Client: The target is a cyclase from Actinomycetota: MPTSFAVTTRTTASVEDLFDASLSIDHHLESMRSSGERAVAGVTSGTIGLGESVTWRARHFGIRFTMTSRITALDRPHRFVDEQTRGPFRSFRHEHVFRSEGTRTVMVDTLTVESPTLGVPAFGTLVERLILVPYLRRLIRQRNAHLVAAVAPTPPAASSS

The starting minibinder is: MKLTPEERESLINFLKFVLNFLELGAKTLQGEIEGPFLKEENIDALLRIVELIAENEDKADPELGERARRIRERVRRR

Folding the sequences together gives this model.
């Protein structure tokens, strides 16, 4: 049974800028430097569009993974979906939604993931809940912090002393 | 039931990922590092399942089962 979770990001950056940055292979790679992530096939730089694919190679907890994702829905600048077509998950779907809320943009990332069960359904459920969801949530927050920084100048109306 | 070579390699890599994560969790419980928090019972349950998977695969990497056992022994109370 797949497990779903969402990450909500609020920012002063524009809907259109965040949407476009989210489709940038270059920004994704920059946001994931700590895992050594590389794009090795498909659209390996620039902007990825509807029906296009990219193959990622990255290292997580010392283990190298390869994953191919495809953009399966795209409605600029409000929504797009990418899904695993080949990789370590039984299934993986990432929905990106962008909307205005007053003077702010709200970006919602909804991930739906299913680990391999390997013939043991409880294993898949436990791995999803205890390992994959917390880890993927951390990675999405890291990616989103990078995207926000890349497209919005930080206004320094700061209260810092 | 029967795994292709590609499926077996993928299984082994996934189990290594799980074991690497659980080892960090065990070290976190013991205060050795600041890392992912998992309750001891959850670490034990996942490691027991890894051991069973390693035992039931004729060509599973024998190191995976032994590693899971060592991590479980580390987590057990003194």
């Amino acid at each position: 049974m797949p497990t779903s979770f969402a990450v909500t990001t609020r920012t002063t950056a524009s809907v259109e800028d965040l949407f476009d940055a989210s489709l940038s292979i270059d920004h994704h790679l920059e946001s994931m430097r700590s895992s050594g992530e590389r794009a090795v096939a498909g659209v390996t730089s620039g902007t990825i569009g509807l029906g296009e694919s990219v193959t990622w190679r990255a290292r997580h907890f010392g283990i190298r993974f390869t994953m191919t994702s495809r953009i399966t829905a795209l409605d600029r600048p409000h929504r797009f979906v990418d899904e695993q077509t080949r990789g370590p998950f039984r299934s993986f779907r990432h929905e990106h939604v962008f909307r205005s809320e007053g003077t702010r943009t709200v970006m919602v990332d909804t991930l739906t993931v299913e680990s391999p069960t390997l013939g043991v359904p409880a294993f898949g459920t436990l791995v999803e809940r205890l390992i994959l969801v917390p880890y993927l949530r951390r990675l999405i927050r890291q990616r989103n912090a990078h995207l926000v920084a890349a497209v919005a100048p930080t206004p320094p109306a700061a209260s810092s002393s | 039931m029967k795994l292709t070579p590609e499926e077996r390699e993928s299984l082994i890599n996934f189990l290594k990922f799980v074991l690497n994560f659980l080892e960090l969790g065990a070290k976190t419980l013991q205060g050795e590092i600041e890392g992912p928090f998992l309750k001891e019972e959850n670490i034990d349950a996942l490691l027991r399942i890894v051991e069973l998977i390693a035992e039931n695969e004729d060509k599973a990497d024998p190191e995976l089962g032994e590693r899971a056992r060592r991590i479980r022994e580390r987590v057990r109370r003194r």

Consultant: All structures and effects on binding here are computed, not measured.

Client: In the first trial, does the binder attach better with asparagine 13 to glutamate, leucine 15 to tyrosine and phenylalanine 17 to aspartate?

Consultant: No, it is predicted to attach far less well. Originally, these first-helix residues cover hydrophobic target side chains, including Phe61, Ile63 and Phe123. The variant has no reliable placement, perhaps because it brings charges to that surface.

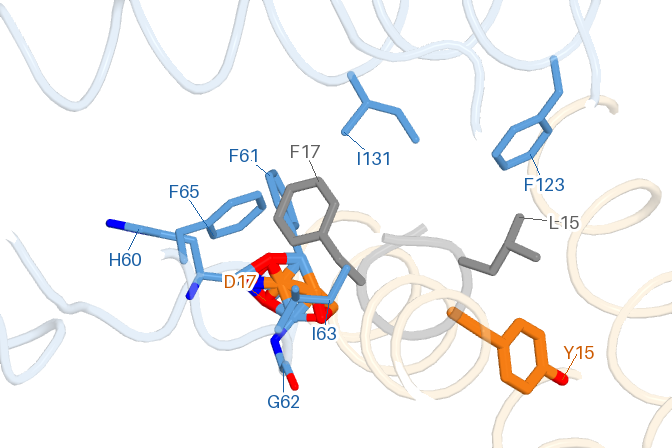
Phenylalanine 17 to aspartate and leucine 15 to tyrosine near target Phe61 and Phe123, with old side chains gray, new ones orange and target residues blue. The close-ups each come from a single predicted structure, whose polar contacts are dashed; the text goes by what most predictions agree on, which may be fewer bonds.

Client: What would you expect from phenylalanine 17 to tyrosine alone?

Consultant: Much weaker predicted binding. The phenylalanine nestles among target His60, Phe61, Ile63, Phe65, Ile131 and Leu132. Tyrosine yields no convincing complex, suggesting that this largely nonpolar pocket cannot accommodate its hydroxyl.

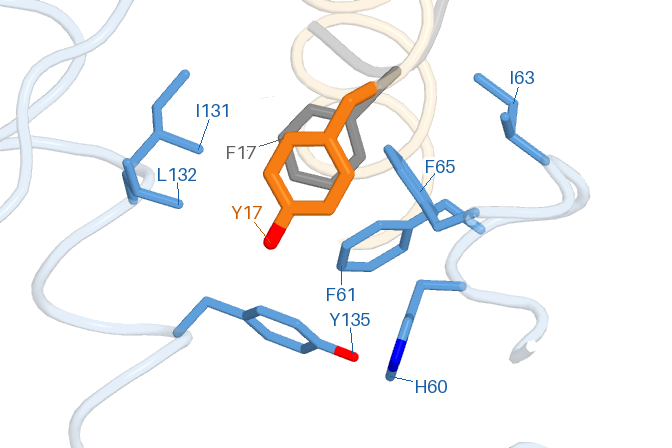
Phenylalanine 17 to tyrosine among target His60, Phe65 and Leu132.

Client: Is binding diminished by phenylalanine 14 to asparagine with leucine 15 to valine?

Consultant: Yes, predicted binding is diminished. The original pair covers target Pro116, Leu118, Phe123 and Val127. Smaller side chains probably cover less, though the variant's position is uncertain.

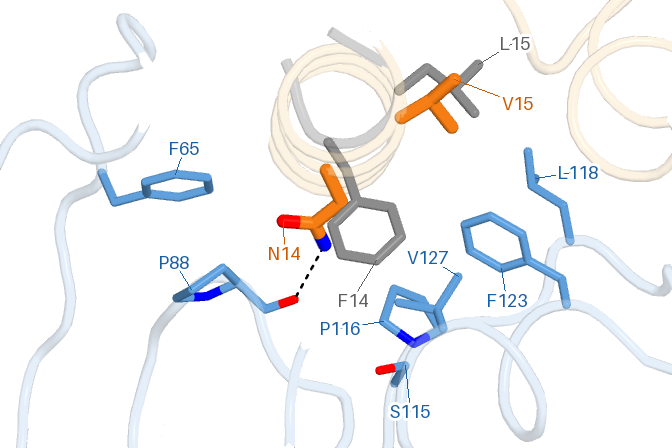
Phenylalanine 14 to asparagine and leucine 15 to valine near target Pro116 and Leu118.

Client: Is binding gained or reduced with valine 18 to arginine, isoleucine 49 to lysine and valine 50 to tryptophan?

Consultant: Greatly reduced, by prediction. Binder Val18 meets target Val127 and Ile131, while second-helix Ile49 meets target Phe123, which Val50 only grazes. No dependable complex emerges, plausibly because burying positive charges is costly.

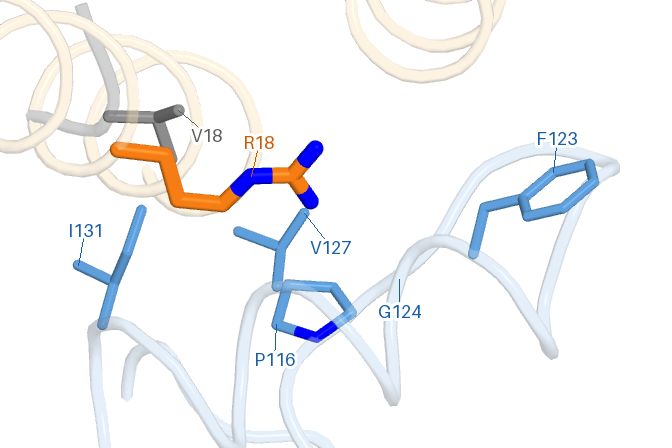
Valine 18 to arginine beside target Val127 and Ile131.

Client: Does the binder attach better after leucine 46 to tyrosine?

Consultant: Yes, far better in the model, and this becomes the incumbent, the design carried forward. This second-helix position trades target Phe123 and Leu126 for Leu130. Binder Phe14 shifts from target Phe123 to Leu132, and binder Phe37 reaches target Phe61, so the larger ring may help reseat the interface.

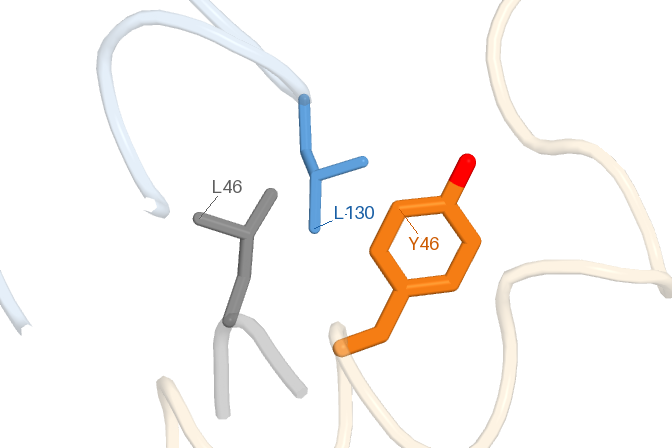
Leucine 46 to tyrosine beside target Leu130, with the old binder overlaid on the new pose.

Client: What should leucine 22 to lysine with arginine 48 to methionine do?

Consultant: Weaken predicted binding sharply. In the incumbent, Leu22 touches target Ile131 and Arg48 lies against target Leu126. The variant finds no clear seat; lysine's charge near Ile131 is a possible cause.

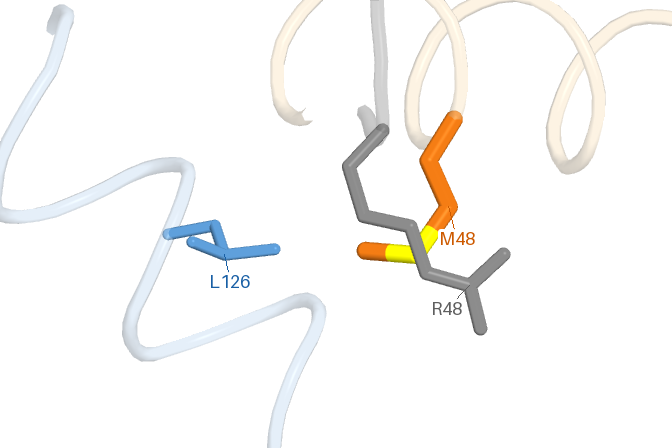
Arginine 48 to methionine beside target Leu126.

Client: Is binding diminished by leucine 15 to valine, phenylalanine 21 to glutamate and leucine 22 to methionine?

Consultant: Yes, severely, the model predicts, leaving no trustworthy arrangement. Binder Phe21 normally bridges target Phe61 and Ile131, where a carboxylate seems ill suited, although the other replacements also alter hydrophobic contacts.

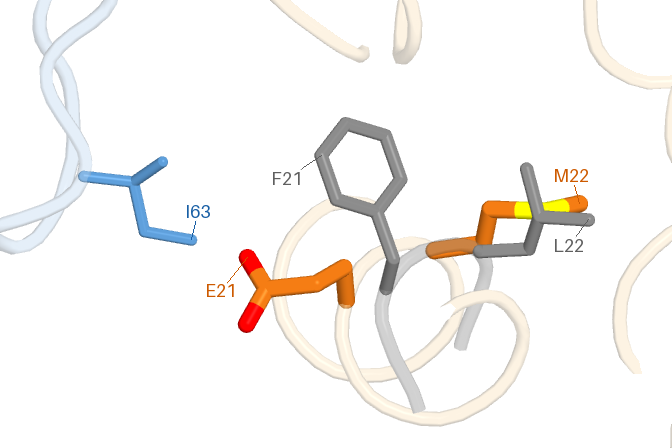
Phenylalanine 21 to glutamate and leucine 22 to methionine, overlaid near target Ile63.

Client: Is binding gained or reduced with asparagine 13 to phenylalanine, phenylalanine 21 to arginine and isoleucine 49 to valine?

Consultant: Predicted binding is greatly reduced. Binder position 13 loses its hydrogen bond to the backbone of target Arg64, and the shorter Val49 loses target Leu130. Binder Arg21 still meets target Phe61 and Ile131, but brings them a charge. Each may contribute.

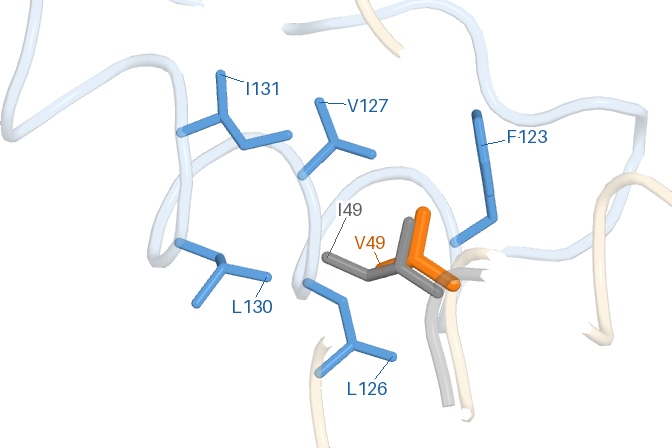
Isoleucine 49 to valine near target Phe123 and Leu130.

Client: Does the binder attach better with methionine 1 to tryptophan and phenylalanine 17 to alanine?

Consultant: No, it is predicted to attach about as before, so the incumbent stays. Binder Ala17 keeps only target Ile63 and Phe65, while Trp1 gains packing against target Leu118 and Gly119. That may compensate, or an underfilled pocket may cost less than a buried polar group.

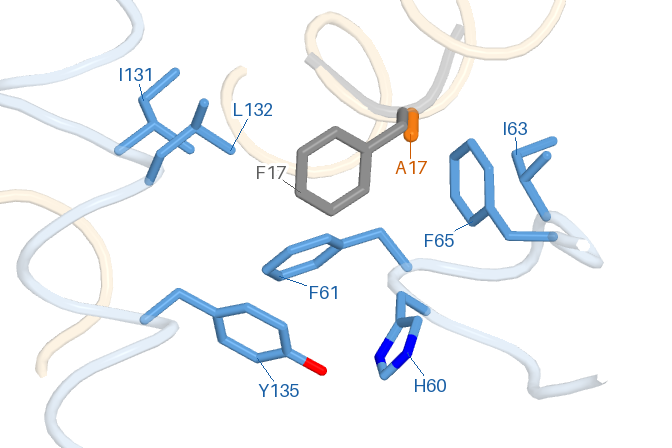
Phenylalanine 17 to alanine near target Ile63 and Phe65.

Client: What do you expect from phenylalanine 37 to aspartate, isoleucine 49 to lysine and lysine 59 to arginine?

Consultant: Far weaker modelled binding, with no settled placement. In the binder's loop, Phe37 contacts target Phe61, Tyr135 and Arg138; binder Ile49 fills the patch around target Val127, and binder Lys59 hydrogen-bonds to target Leu118's backbone. Charging the two hydrophobic positions probably hurts.

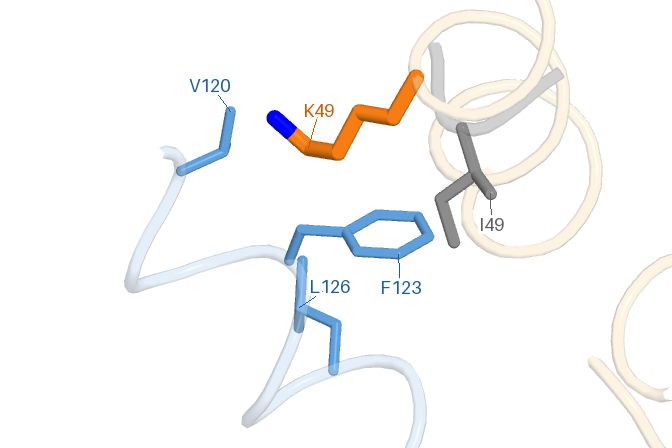
Isoleucine 49 to lysine, overlaid near target Phe123 and Leu126.

Client: Is binding diminished by phenylalanine 17 to tyrosine with isoleucine 49 to tryptophan?

Consultant: Yes, predicted binding falls steeply, and the new contacts are uncertain. This tyrosine is already unfavorable alone in the starting design, and tryptophan may crowd the target helix where isoleucine fits.

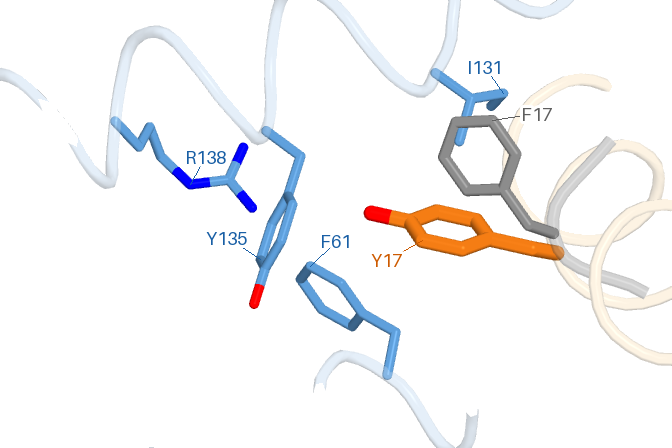
Phenylalanine 17 to tyrosine, overlaid near target Phe61 and Ile131.

Client: Is binding gained or reduced with serine 10 to tyrosine?

Consultant: Neither; predicted binding is about unchanged. Serine grazes target Pro88, whereas tyrosine rests on target Gly87 and Pro88 and hydrogen-bonds to Thr66's backbone. The added contacts bring no evident benefit, and the incumbent stays.

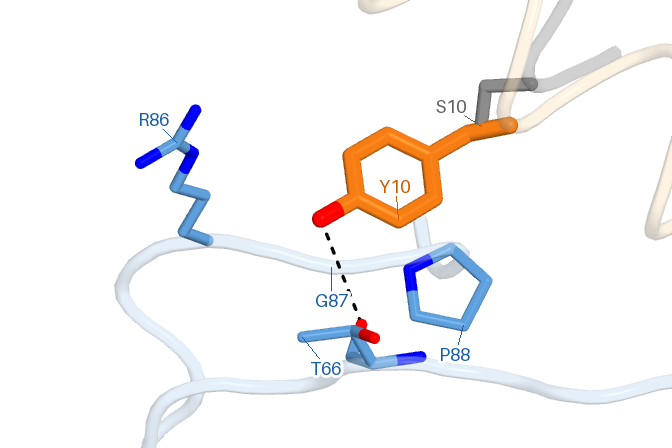
Serine 10 to tyrosine beside target Thr66, Gly87 and Pro88.

Client: Does the binder attach better after phenylalanine 14 to asparagine alone?

Consultant: No, far less well, by prediction. The ring sits against target Pro116, Val127 and Leu132. A small polar amide presumably cannot fill that space, and no credible complex remains.

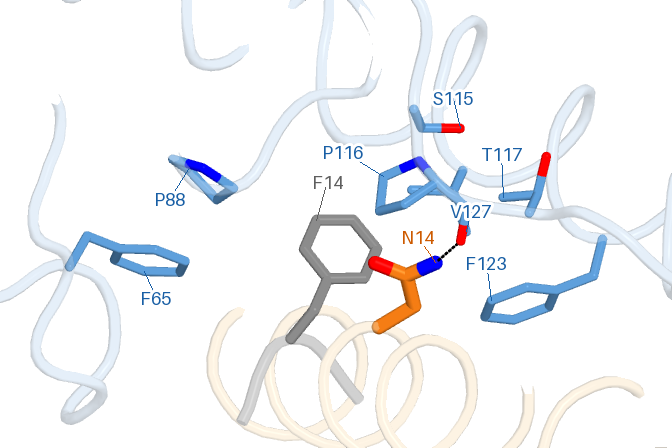
Phenylalanine 14 to asparagine near target Pro116 and Val127.

Client: What should glycine 35 to phenylalanine with isoleucine 49 to leucine do?

Consultant: Strengthen predicted binding, and both enter the incumbent. Binder Phe35 reaches from the loop to target Phe61, where glycine has no lasting contact. Binder Leu49 retains target Phe123, Leu126, Val127 and Leu130. Either the added ring or the reshaped packing could be responsible.

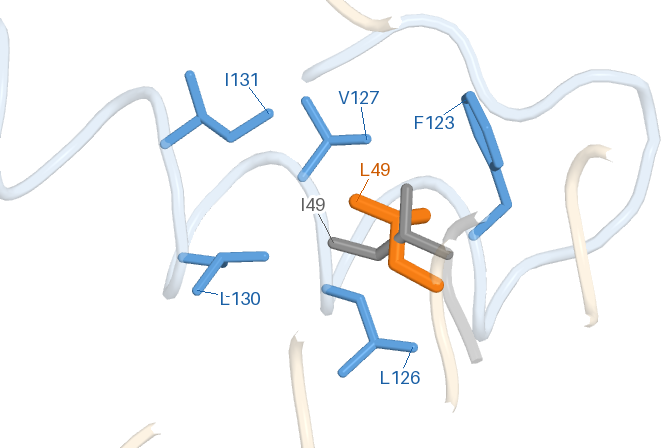
Isoleucine 49 to leucine among target Phe123, Val127 and Leu130.

Client: Is binding diminished by serine 10 to tyrosine, isoleucine 53 to alanine and glutamate 57 to methionine?

Consultant: No, predicted binding is enhanced, and all three are kept. Binder Ala53 largely withdraws from target Phe123, while Met57 engages it as glutamate does not. Binder Tyr10 covers target Gly87 and Pro88, and binder Phe14 gains target Pro88, Phe89 and Ser115. Since the tyrosine alone is neutral in the earlier trial, the gain may need its companions.

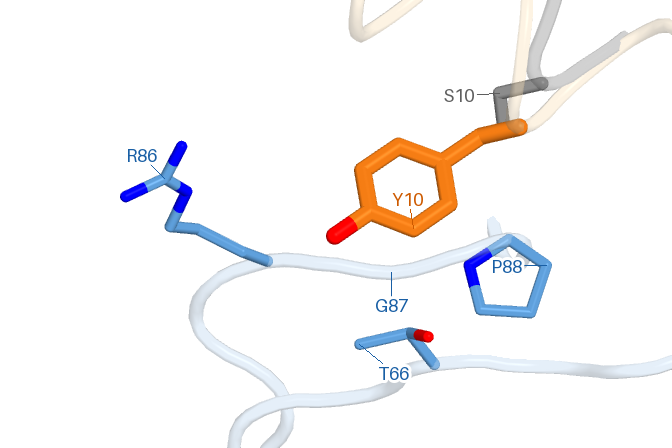
Serine 10 to tyrosine near target Gly87 and Pro88.

Client: Is binding gained or reduced with proline 36 to glutamine and arginine 48 to isoleucine?

Consultant: Neither, in the model, so the incumbent stands. Binder Gln36 adds a hydrogen bond to target Arg138, perhaps merely replacing one with water. Binder Ile48 touches target Leu126 as arginine does.

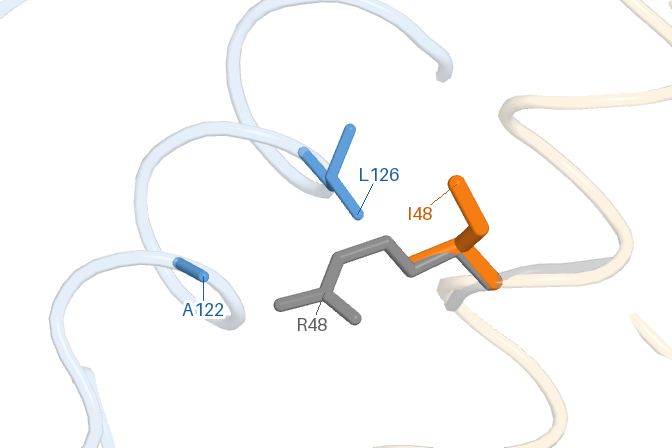
Arginine 48 to isoleucine beside target Ala122 and Leu126.

Client: Does the binder attach better with tyrosine 10 to phenylalanine and asparagine 13 to histidine?

Consultant: No, predicted attachment is about as before, and neither is kept. Binder position 10 still covers target Gly87 and Pro88, and position 13 still meets target Ile63, so the hydroxyl appears dispensable.

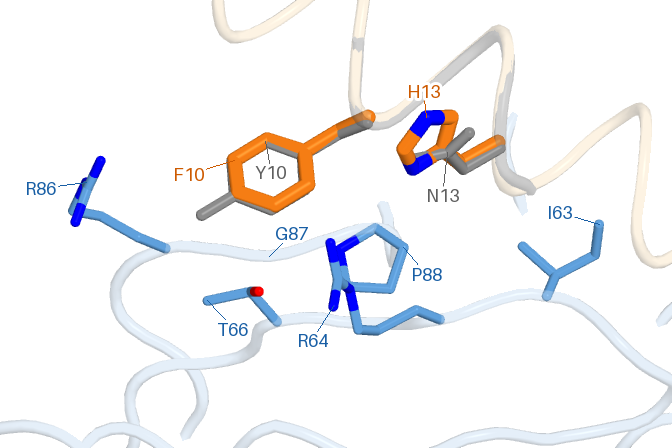
Tyrosine 10 to phenylalanine and asparagine 13 to histidine near target Pro88 and Ile63.

Client: What do you expect from phenylalanine 37 to methionine, leucine 49 to phenylalanine and methionine 57 to tryptophan?

Consultant: Much weaker predicted binding. These positions keep most of their partners, but binder Phe14 loses target Pro88 and Phe89, and binder Phe21 loses target Leu130. Bulkier rings around target Phe123 may displace the first helix.

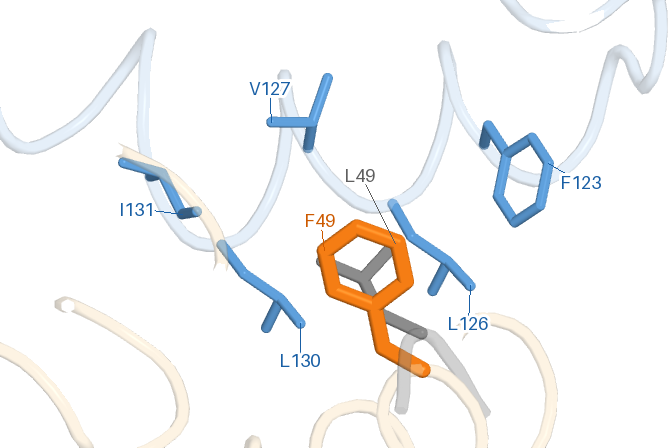
Leucine 49 to phenylalanine among target Phe123, Leu126 and Leu130.

Client: Which design is best overall?

Consultant: The incumbent with Tyr10, Phe35, Tyr46, Leu49, Ala53 and Met57, predicted to bind far better than the start: MKLTPEEREYLINFLKFVLNFLELGAKTLQGEIEFPFLKEENIDAYLRLVELAAENMDKADPELGERARRIRERVRRR

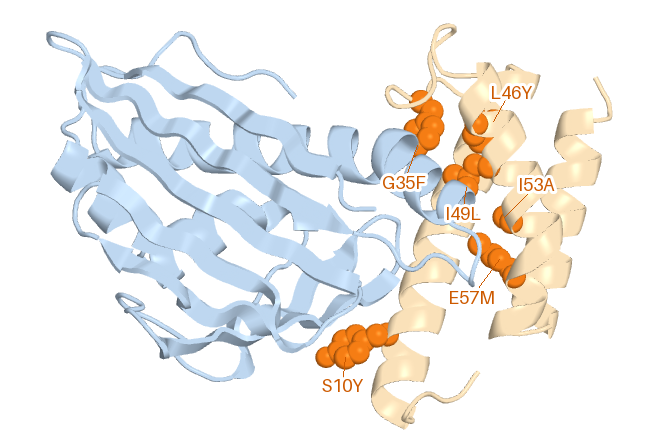
The final complex, with the target pale blue, the binder pale orange and side chains that differ from the start as orange spheres.

Client: What does this target want from a binder?

Consultant: The predictions favor a broad hydrophobic face. On the binder's first helix, that means phenylalanines at 14, 17 and 21, with aliphatic residues at 15 and 18. Loop aromatics at 35 and 37 suit target Phe61. On the second helix, the predictions favor tyrosine at 46, the clearest single gain, with leucine at 49 and methionine at 57 beside a small residue at 53, together covering target Phe123 through Leu130.

They disfavor polar groups at binder positions 14 and 17. Judging only from combined replacements, they also argue against charges at 18, 21, 22, 37 and 49, and bulky rings at 49.